# Refining a minibinder against the ERP5 GOLD domain

The target was the GOLD domain of ERP5 from Saccharomyces cerevisiae.

Target sequence: TKCFYEHLSRGNLLIGDLDLYVEKDGLFEEDPESSLTITVDETFDNDHRVLNQKNSHTGDVTFTALDTGEHRFCFTPFYSKKSATLRVFIELEI

Starting binder: EEVIDEVEFPFEHDGVEYTVTRYIYSDGSVGYRFLGPGEPAFYSFIPEDEGGKPSPEAVPATEAALRAFLRRNLEILLARRARRRAR

This is the structural model for those sequences.
């Protein structure tokens, strides 16, 4: 699980695009057997969880900040194959 | 995993200046954040090498290797955006 922290203001609309790729022979490819979970916590409010979304290997997220403060965005990839090299690509627009 | 190192630096690509942040995580994986002027943030995660250390590819020893790595990652991110905007 990897996390980033972003400061958001109440009412900020966050739109995210998520992709999980598996590296095979130097090329990154999508694999429907992989998945990516995103969570958002309000760190200023005892890590209150405000989003928990399970996606396929690709997906979108839309989130509106309920309160001003630091938010923790965590991404957890899941893949059944051992030793696979994974890359997560995330675009967040505020 | 926890962030154990974070460094920020500028990087120019095709006339656009990005603020790049490199994160090193406690398991040895590396993350990059590309923030352009008025643009959404882009993130890329690179897994750890054997023994839980950052991959040499993700933390290049020379400026030239670092710039080449950043260009490749940014090009992948931009191509991804173009593909998704097409559908």
């Amino acid at each position: 699980t990897k996390c980033f922290y972003e400061h958001l203001s109440r009412g900020n609309l966050l739109i995210g695009d998520l992709d999980l790729y598996v590296e095979k022979d130097g090329l990154f490819e999508e694999d429907p057997e992989s998945s990516l979970t995103i969570t958002v916590d309000e760190t200023f409010d005892n890590d209150h969880r405000v989003l928990n979304q399970k996606n396929s290997h690709t997906g979108d997220v839309t989130f509106t900040a309920l309160d001003t403060g630091e938010h923790r965005f965590c991404f957890t990839p899941f893949y059944s194959k051992k030793s696979a090299t994974l890359r997560v690509f995330i675009e967040l627009e505020i | 995993e926890e962030v154990i190192d974070e460094v920020e630096f500028p990087f120019e690509h095709d006339g656009v200046e990005y603020t790049v942040t490199r994160y090193i995580y406690s398991d040895g994986s590396v993350g990059y954040r590309f923030l352009g002027p008025g643009e959404p943030a882009f993130y890329s995660f690179i897994p750890e090498d054997e023994g839980g250390k950052p991959s040499p590819e993700a933390v290049p020893a020379t400026e030239a290797a670092l710039r080449a790595f950043l260009r490749r990652n940014l090009e992948i991110l931009l191509a991804r955006r173009a593909r998704r905007r097409a559908r």

Every structure and binding outcome here was predicted in silico, from a model's assessment of the interface, and none was measured.

## Round 1: A41P and L77Q

A41P in a binder loop and L77Q in its helix left predicted binding about the same. Proline preserved the backbone hydrogen bond to target L92, while glutamine traded a nonpolar contact with target F89 for a hydrogen bond to target E91, perhaps an even exchange. The starting design remained the incumbent.

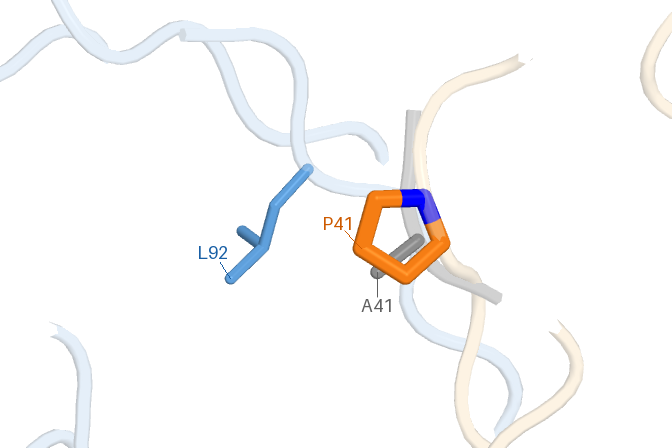
A41P beside target L92, with the old side chain in gray, the new one in orange and the target in blue. Here and below, any dashes link polar atoms that lie close in one sampled model; the discussion ignores those that don't recur across predictions.

## Round 2: F45Y and E50R

With F45Y in the binder's fourth strand and E50R in a loop, predicted binding was stronger, and both were kept. Phenylalanine had rested against target K2, F4, V88 and I90. In a shifted pose, tyrosine lay against target R87 and hydrogen-bonded to it, giving up the backbone pairing with V88. Binder R50 only grazed target K82 and S83, though neither substitution was tested alone here.

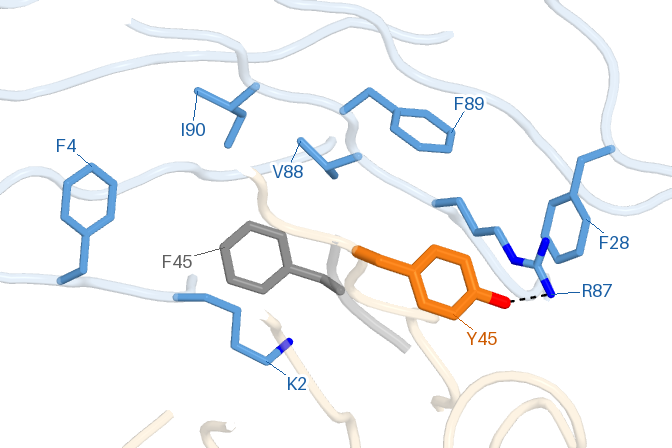
F45Y among target K2, F4, R87, V88 and I90.

## Round 3: F42V and R81N

F42V in the fourth strand and R81N in the helix probably had a negative predicted effect and were dropped. Binder F42 had been touching target F4 and L92, whereas the smaller valine only brushed E91, L92 and E93. Asparagine still reached target E91, but binder R84 lost its salt bridges to target E91 and E93.

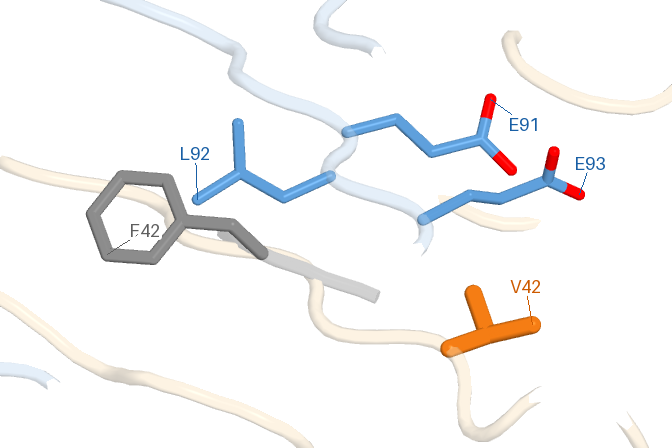
F42V near target E91, L92 and E93, with the old binder overlaid on the new pose.

## Round 4: G31M, S44V and A79R

G31M in the third strand, S44V in the fourth and A79R in the helix outperformed the incumbent in silico, and all were carried forward. Methionine reached target F4, where glycine had made no steady contact. Valine settled against target R87 and F89, where serine had only skimmed F89 and I90. Position 79 had no lasting contact before or after.

The pose shifted, restoring backbone hydrogen bonds from binder A41 and Y43 to target L92 and I90. Added nonpolar surface and valine's preference for strands may both have helped.

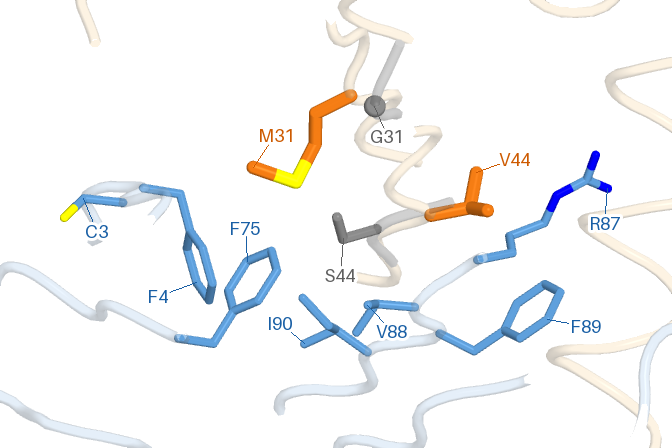
S44V and G31M with target F4, F75, R87 and F89.

## Round 5: F42E and Y45F

The fourth-strand pair F42E and Y45F made predicted binding far weaker. Glutamate replaced an aromatic contact with a negative charge beside target E91, so repulsion is a plausible cause. Phenylalanine kept the contacts that tyrosine had by then, with target K2, F75 and V88.

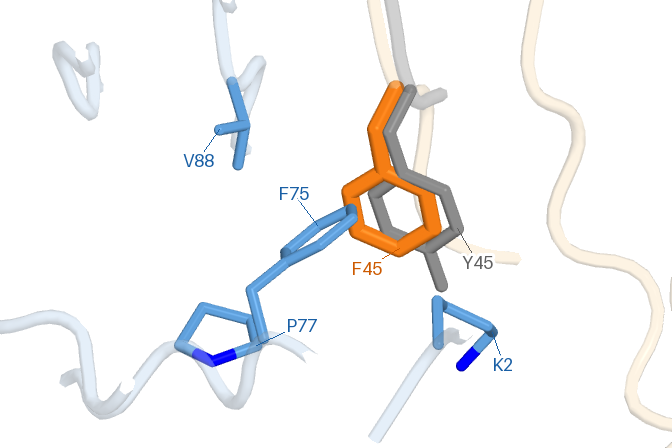
Y45F surrounded by target K2, F75, P77 and V88.

## Round 6: Y45F and R81L

Combining Y45F with R81L in the helix was about neutral by the score, so the incumbent stayed. The ring at binder position 45 again held its contacts. Leucine gave up arginine's contact with target E91, and binder R84 lost its salt bridge there, at no evident net cost.

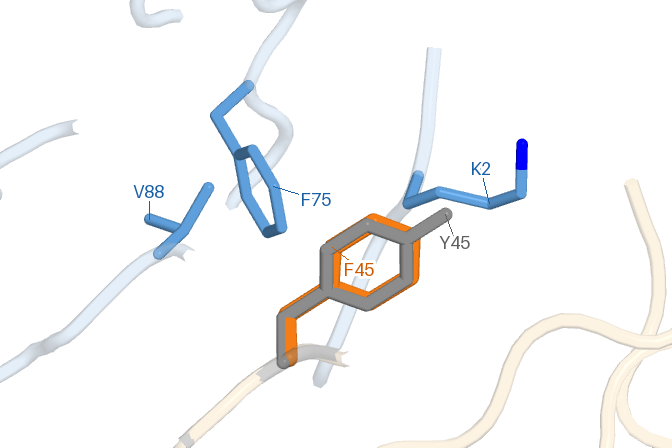
Y45F next to target K2, F75 and V88.

## Round 7: Y45I and R84Y

Y45I with the helix substitution R84Y underperformed in silico. Isoleucine retained the backbone pairing with target V88 but no longer reached F75. Tyrosine at 84 hydrogen-bonded to target T58 but, being uncharged, could not replace arginine's salt bridges to target D17 and E91. Either loss could have mattered.

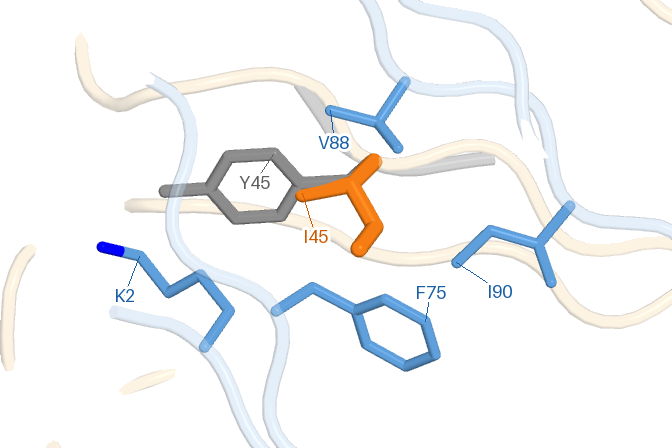
Y45I with target K2, F75, V88 and I90.

## Round 8: Y25F and F42R

Y25F in the second strand, together with F42R, left predicted binding essentially unchanged and was not adopted. Arginine added a salt bridge to target E91, but binder R84 lost its own. Phenylalanine at 25 stayed against target K2 while shedding tyrosine's hydrogen bond to the target C3 backbone. Gains and losses may have cancelled.

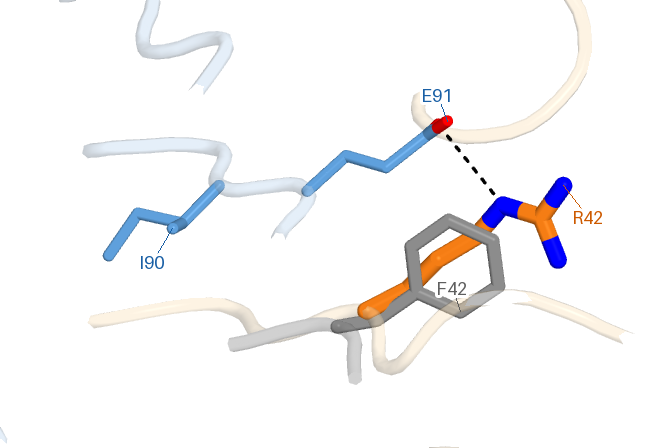
F42R beside target I90 and E91.

## Round 9: V44R and Y45F

The design carrying V44R and Y45F was inferior by the score. Like valine, arginine touched target R87 and F89, but it brought a positive charge close to R87, which may have unsettled the strand. The pose shifted, and binder positions 41 and 45 lost their backbone bonds to target L92 and V88.

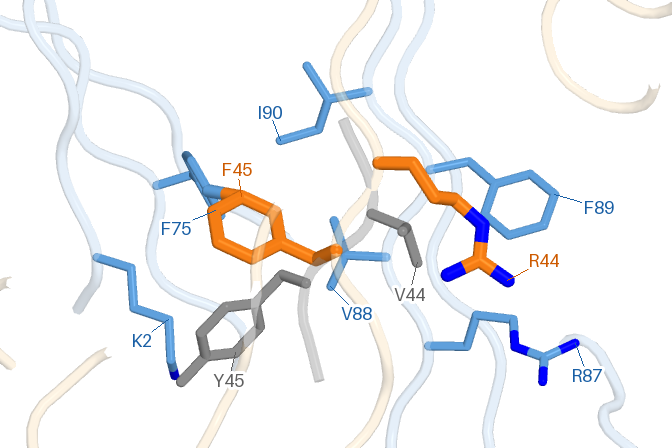
Y45F and V44R with target K2, F75, R87, F89 and I90.

## Round 10: M31E and Y45F

The predicted effect of M31E with Y45F was negative. Glutamate formed a salt bridge to target K2 in place of methionine's contact with F4, while binder D27 lost its own bridge to K2. Binder position 45 also slipped off target F75. Nonpolar contact seems to have been sacrificed for little electrostatic gain.

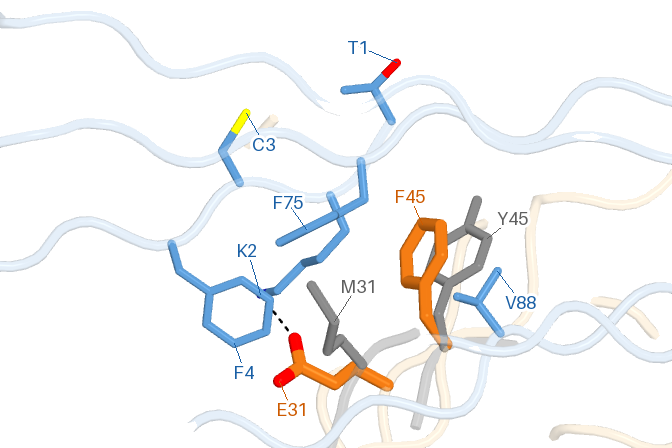
Y45F and M31E near target K2, F4, F75 and V88.

## Round 11: S29T, A41V and Y43D

S29T in the third strand, A41V in a loop and Y43D in the fourth strand gave far weaker predicted binding. The model could not place this binder reliably, so its new contacts are unknown. Previously, binder S29 had grazed target K2 and binder A41 had paired with target L92. Binder Y43 had covered target F4, I90 and L92 and hydrogen-bonded to E6. Replacing that ring with a short acid is the likeliest culprit, though it was not isolated.

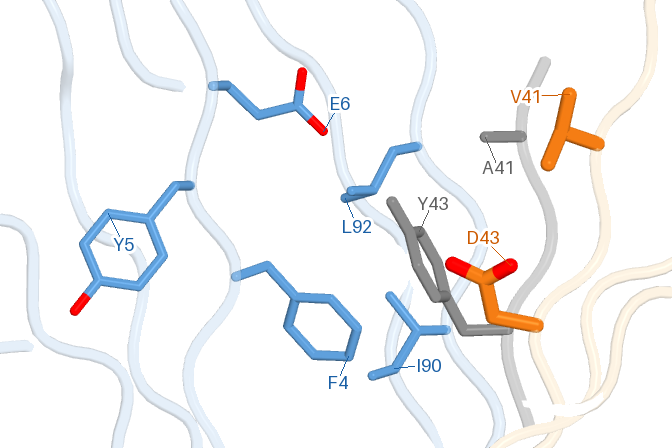
Y43D and A41V with target F4, E6, I90 and L92.

## Round 12: R33E and Y45P

R33E in the third strand and Y45P underperformed the incumbent in silico. The charge reversal removed a salt bridge to target E6. Proline, which lacks the backbone NH used in strand pairing, left target V88 and lay against L51, V61 and T62 in a different pose. Either change could have dislodged the binder.

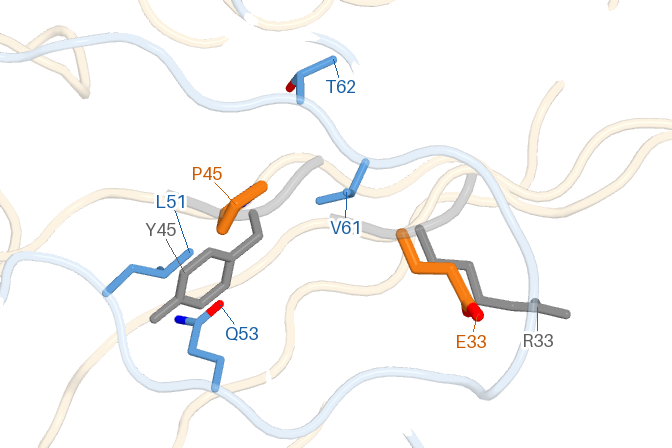
Y45P and R33E with target L51, V61 and T62, the old binder overlaid on the new pose.

## Round 13: F42L

On its own, F42L strengthened predicted binding and joined the incumbent. Leucine leaned on target E91 just as phenylalanine had, so an aromatic ring was evidently unnecessary there. The contacts do not explain the gain.

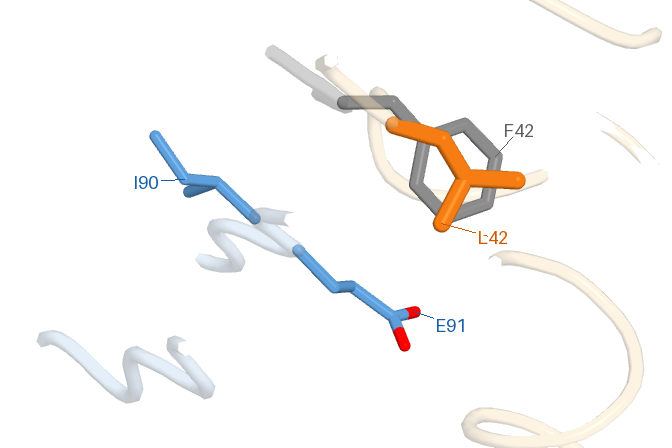
F42L beside target I90 and E91.

## Round 14: P40W and P47M

P40W in a loop and P47M in the fourth strand proved inferior by the score. Where proline had simply touched target L86, methionine bonded to its backbone and reached target K2, P77 and V88. However, tryptophan kept target E93 but lost E91, and binder Y45 came away from target F75. These mixed changes offer no clear explanation.

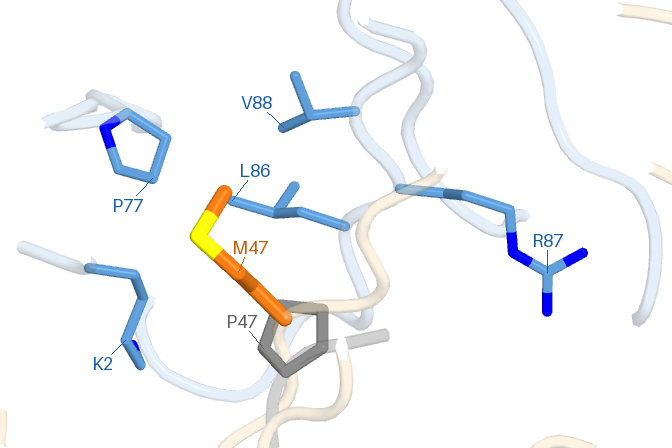
P47M among target K2, P77, L86 and V88.

## Round 15: E57I and R80K

Predicted binding was far weaker with E57I in a loop and R80K in the helix. Isoleucine erased a salt bridge to target R87. Lysine kept arginine's bridge to target D19 but lost those to D17 and E30, along with a hydrogen bond to T58. Arginine's broad guanidinium group can engage more partners than lysine's amine, so both substitutions plausibly cost electrostatic attraction.

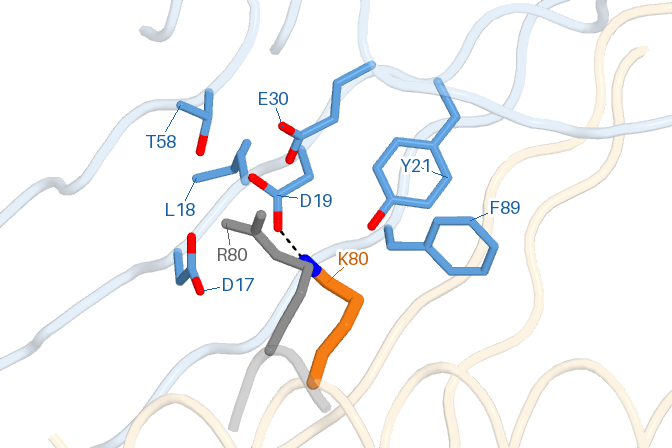
R80K with target D17, D19, E30, T58 and F89.

## Round 16: L42Q and P47Q

L42Q and P47Q, both in the fourth strand, were superior by the score and formed the new incumbent. Binder Q42 kept leucine's contact with target E91 and added a hydrogen bond. Binder Q47 stayed against target L86 and paired with its backbone, although binder A41 lost its pairing with target L92. Methionine had made the same L86 bond in round 14, so that bond alone did not guarantee a gain.

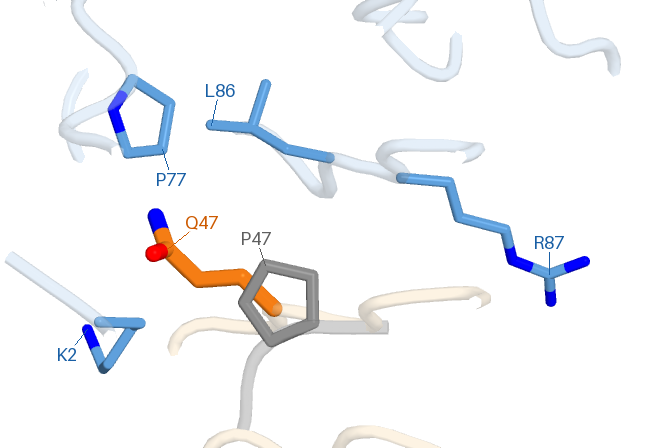
P47Q near target K2, P77, L86 and R87.

## Round 17: Y45I and D49V

Y45I with the loop substitution D49V had a strongly negative predicted effect. Isoleucine held the backbone pairing with target V88 but lost tyrosine's contact with F75 and its hydrogen bond to K2. Valine touched target S83 as aspartate had. The contacts point toward position 45, although removing the loop's charge may also have contributed.

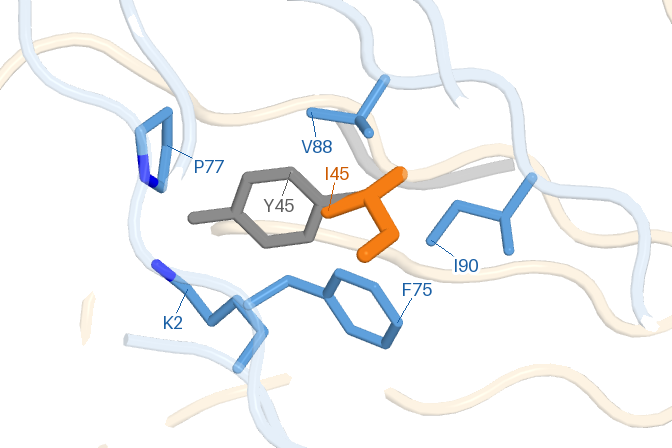
Y45I among target K2, F75, P77 and V88.

## Round 18: Y45F

Tested alone, Y45F weakened predicted binding. Without the hydroxyl, the hydrogen bond to target K2 disappeared, and the residue left target F75 and V88 for R87 and F89, losing its backbone pairing. The hydroxyl may have helped seat the ring in this incumbent, though round 6 suggests that its value depended on the surrounding sequence.

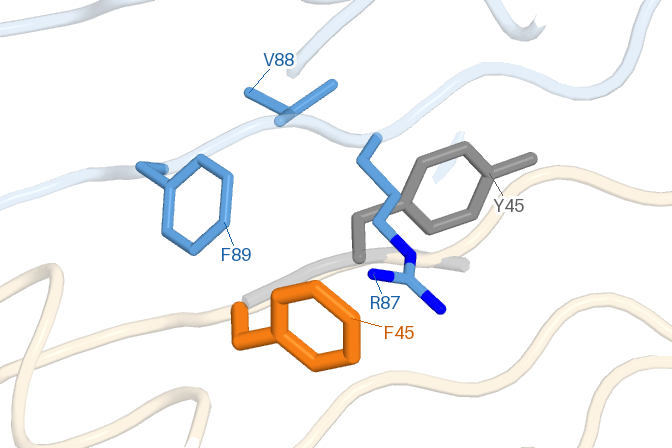
Y45F with target R87, V88 and F89, the old binder overlaid on the new pose.

## Round 19: Y45F and Q47V

Y45F combined with Q47V underperformed by a wide margin in silico. The pose shifted, with phenylalanine again on target R87 and F89 and valine on R87. Their backbone bonds to target V88 and L86 were gone. The drop exceeded that for Y45F alone, suggesting that valine added a penalty in this setting.

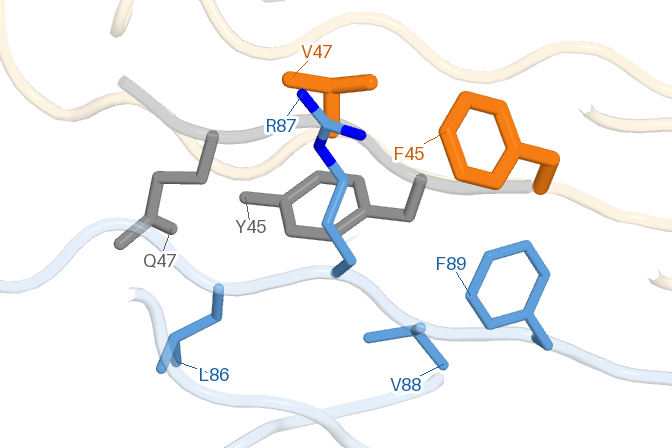
Y45F and Q47V with target L86, R87, V88 and F89, the old binder overlaid on the new pose.

## The final design

The round 16 design was the best overall, with far stronger predicted binding than the start. It differed from the starting binder by G31M, F42Q, S44V, F45Y, P47Q, E50R and A79R.

Final binder: EEVIDEVEFPFEHDGVEYTVTRYIYSDGSVMYRFLGPGEPAQYVYIQEDRGGKPSPEAVPATEAALRAFLRRNLEILLRRRARRRAR

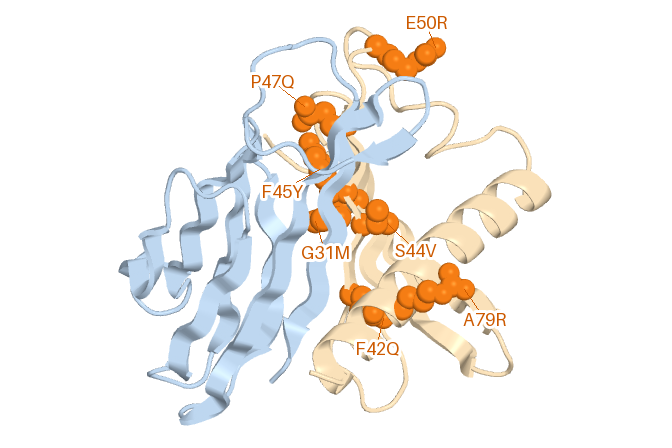
The final complex, with the target in pale blue, the binder in pale orange and the side chains that differ from the start as orange spheres.

## What this target wants from a binder

The predictions favored a binder strand whose positions 43, 45 and 47 paired with the backbone of target I90, V88 and L86. Tyrosine suited 43 and 45, offering a ring for the nonpolar surface around target F4 and F75 and a hydroxyl for target E6 or K2. The best design also had methionine at 31 on that surface, valine at 44 against target F89, and glutamine at 42 and 47, though these arrived in combinations. Only leucine over phenylalanine at 42 and tyrosine over phenylalanine at 45 were shown in isolation.

Around the strand, the predictions favored complementary charges: binder arginines at 80 and 84 facing target D17, D19, E91 and E93, binder R33 facing target E6, and binder E57 facing target R87.

Designs fared worse in silico when their changes included a like charge beside target E91 or R87, an acid at binder position 31 or 43, isoleucine or proline at 45, or replacement of those salt-bridging residues.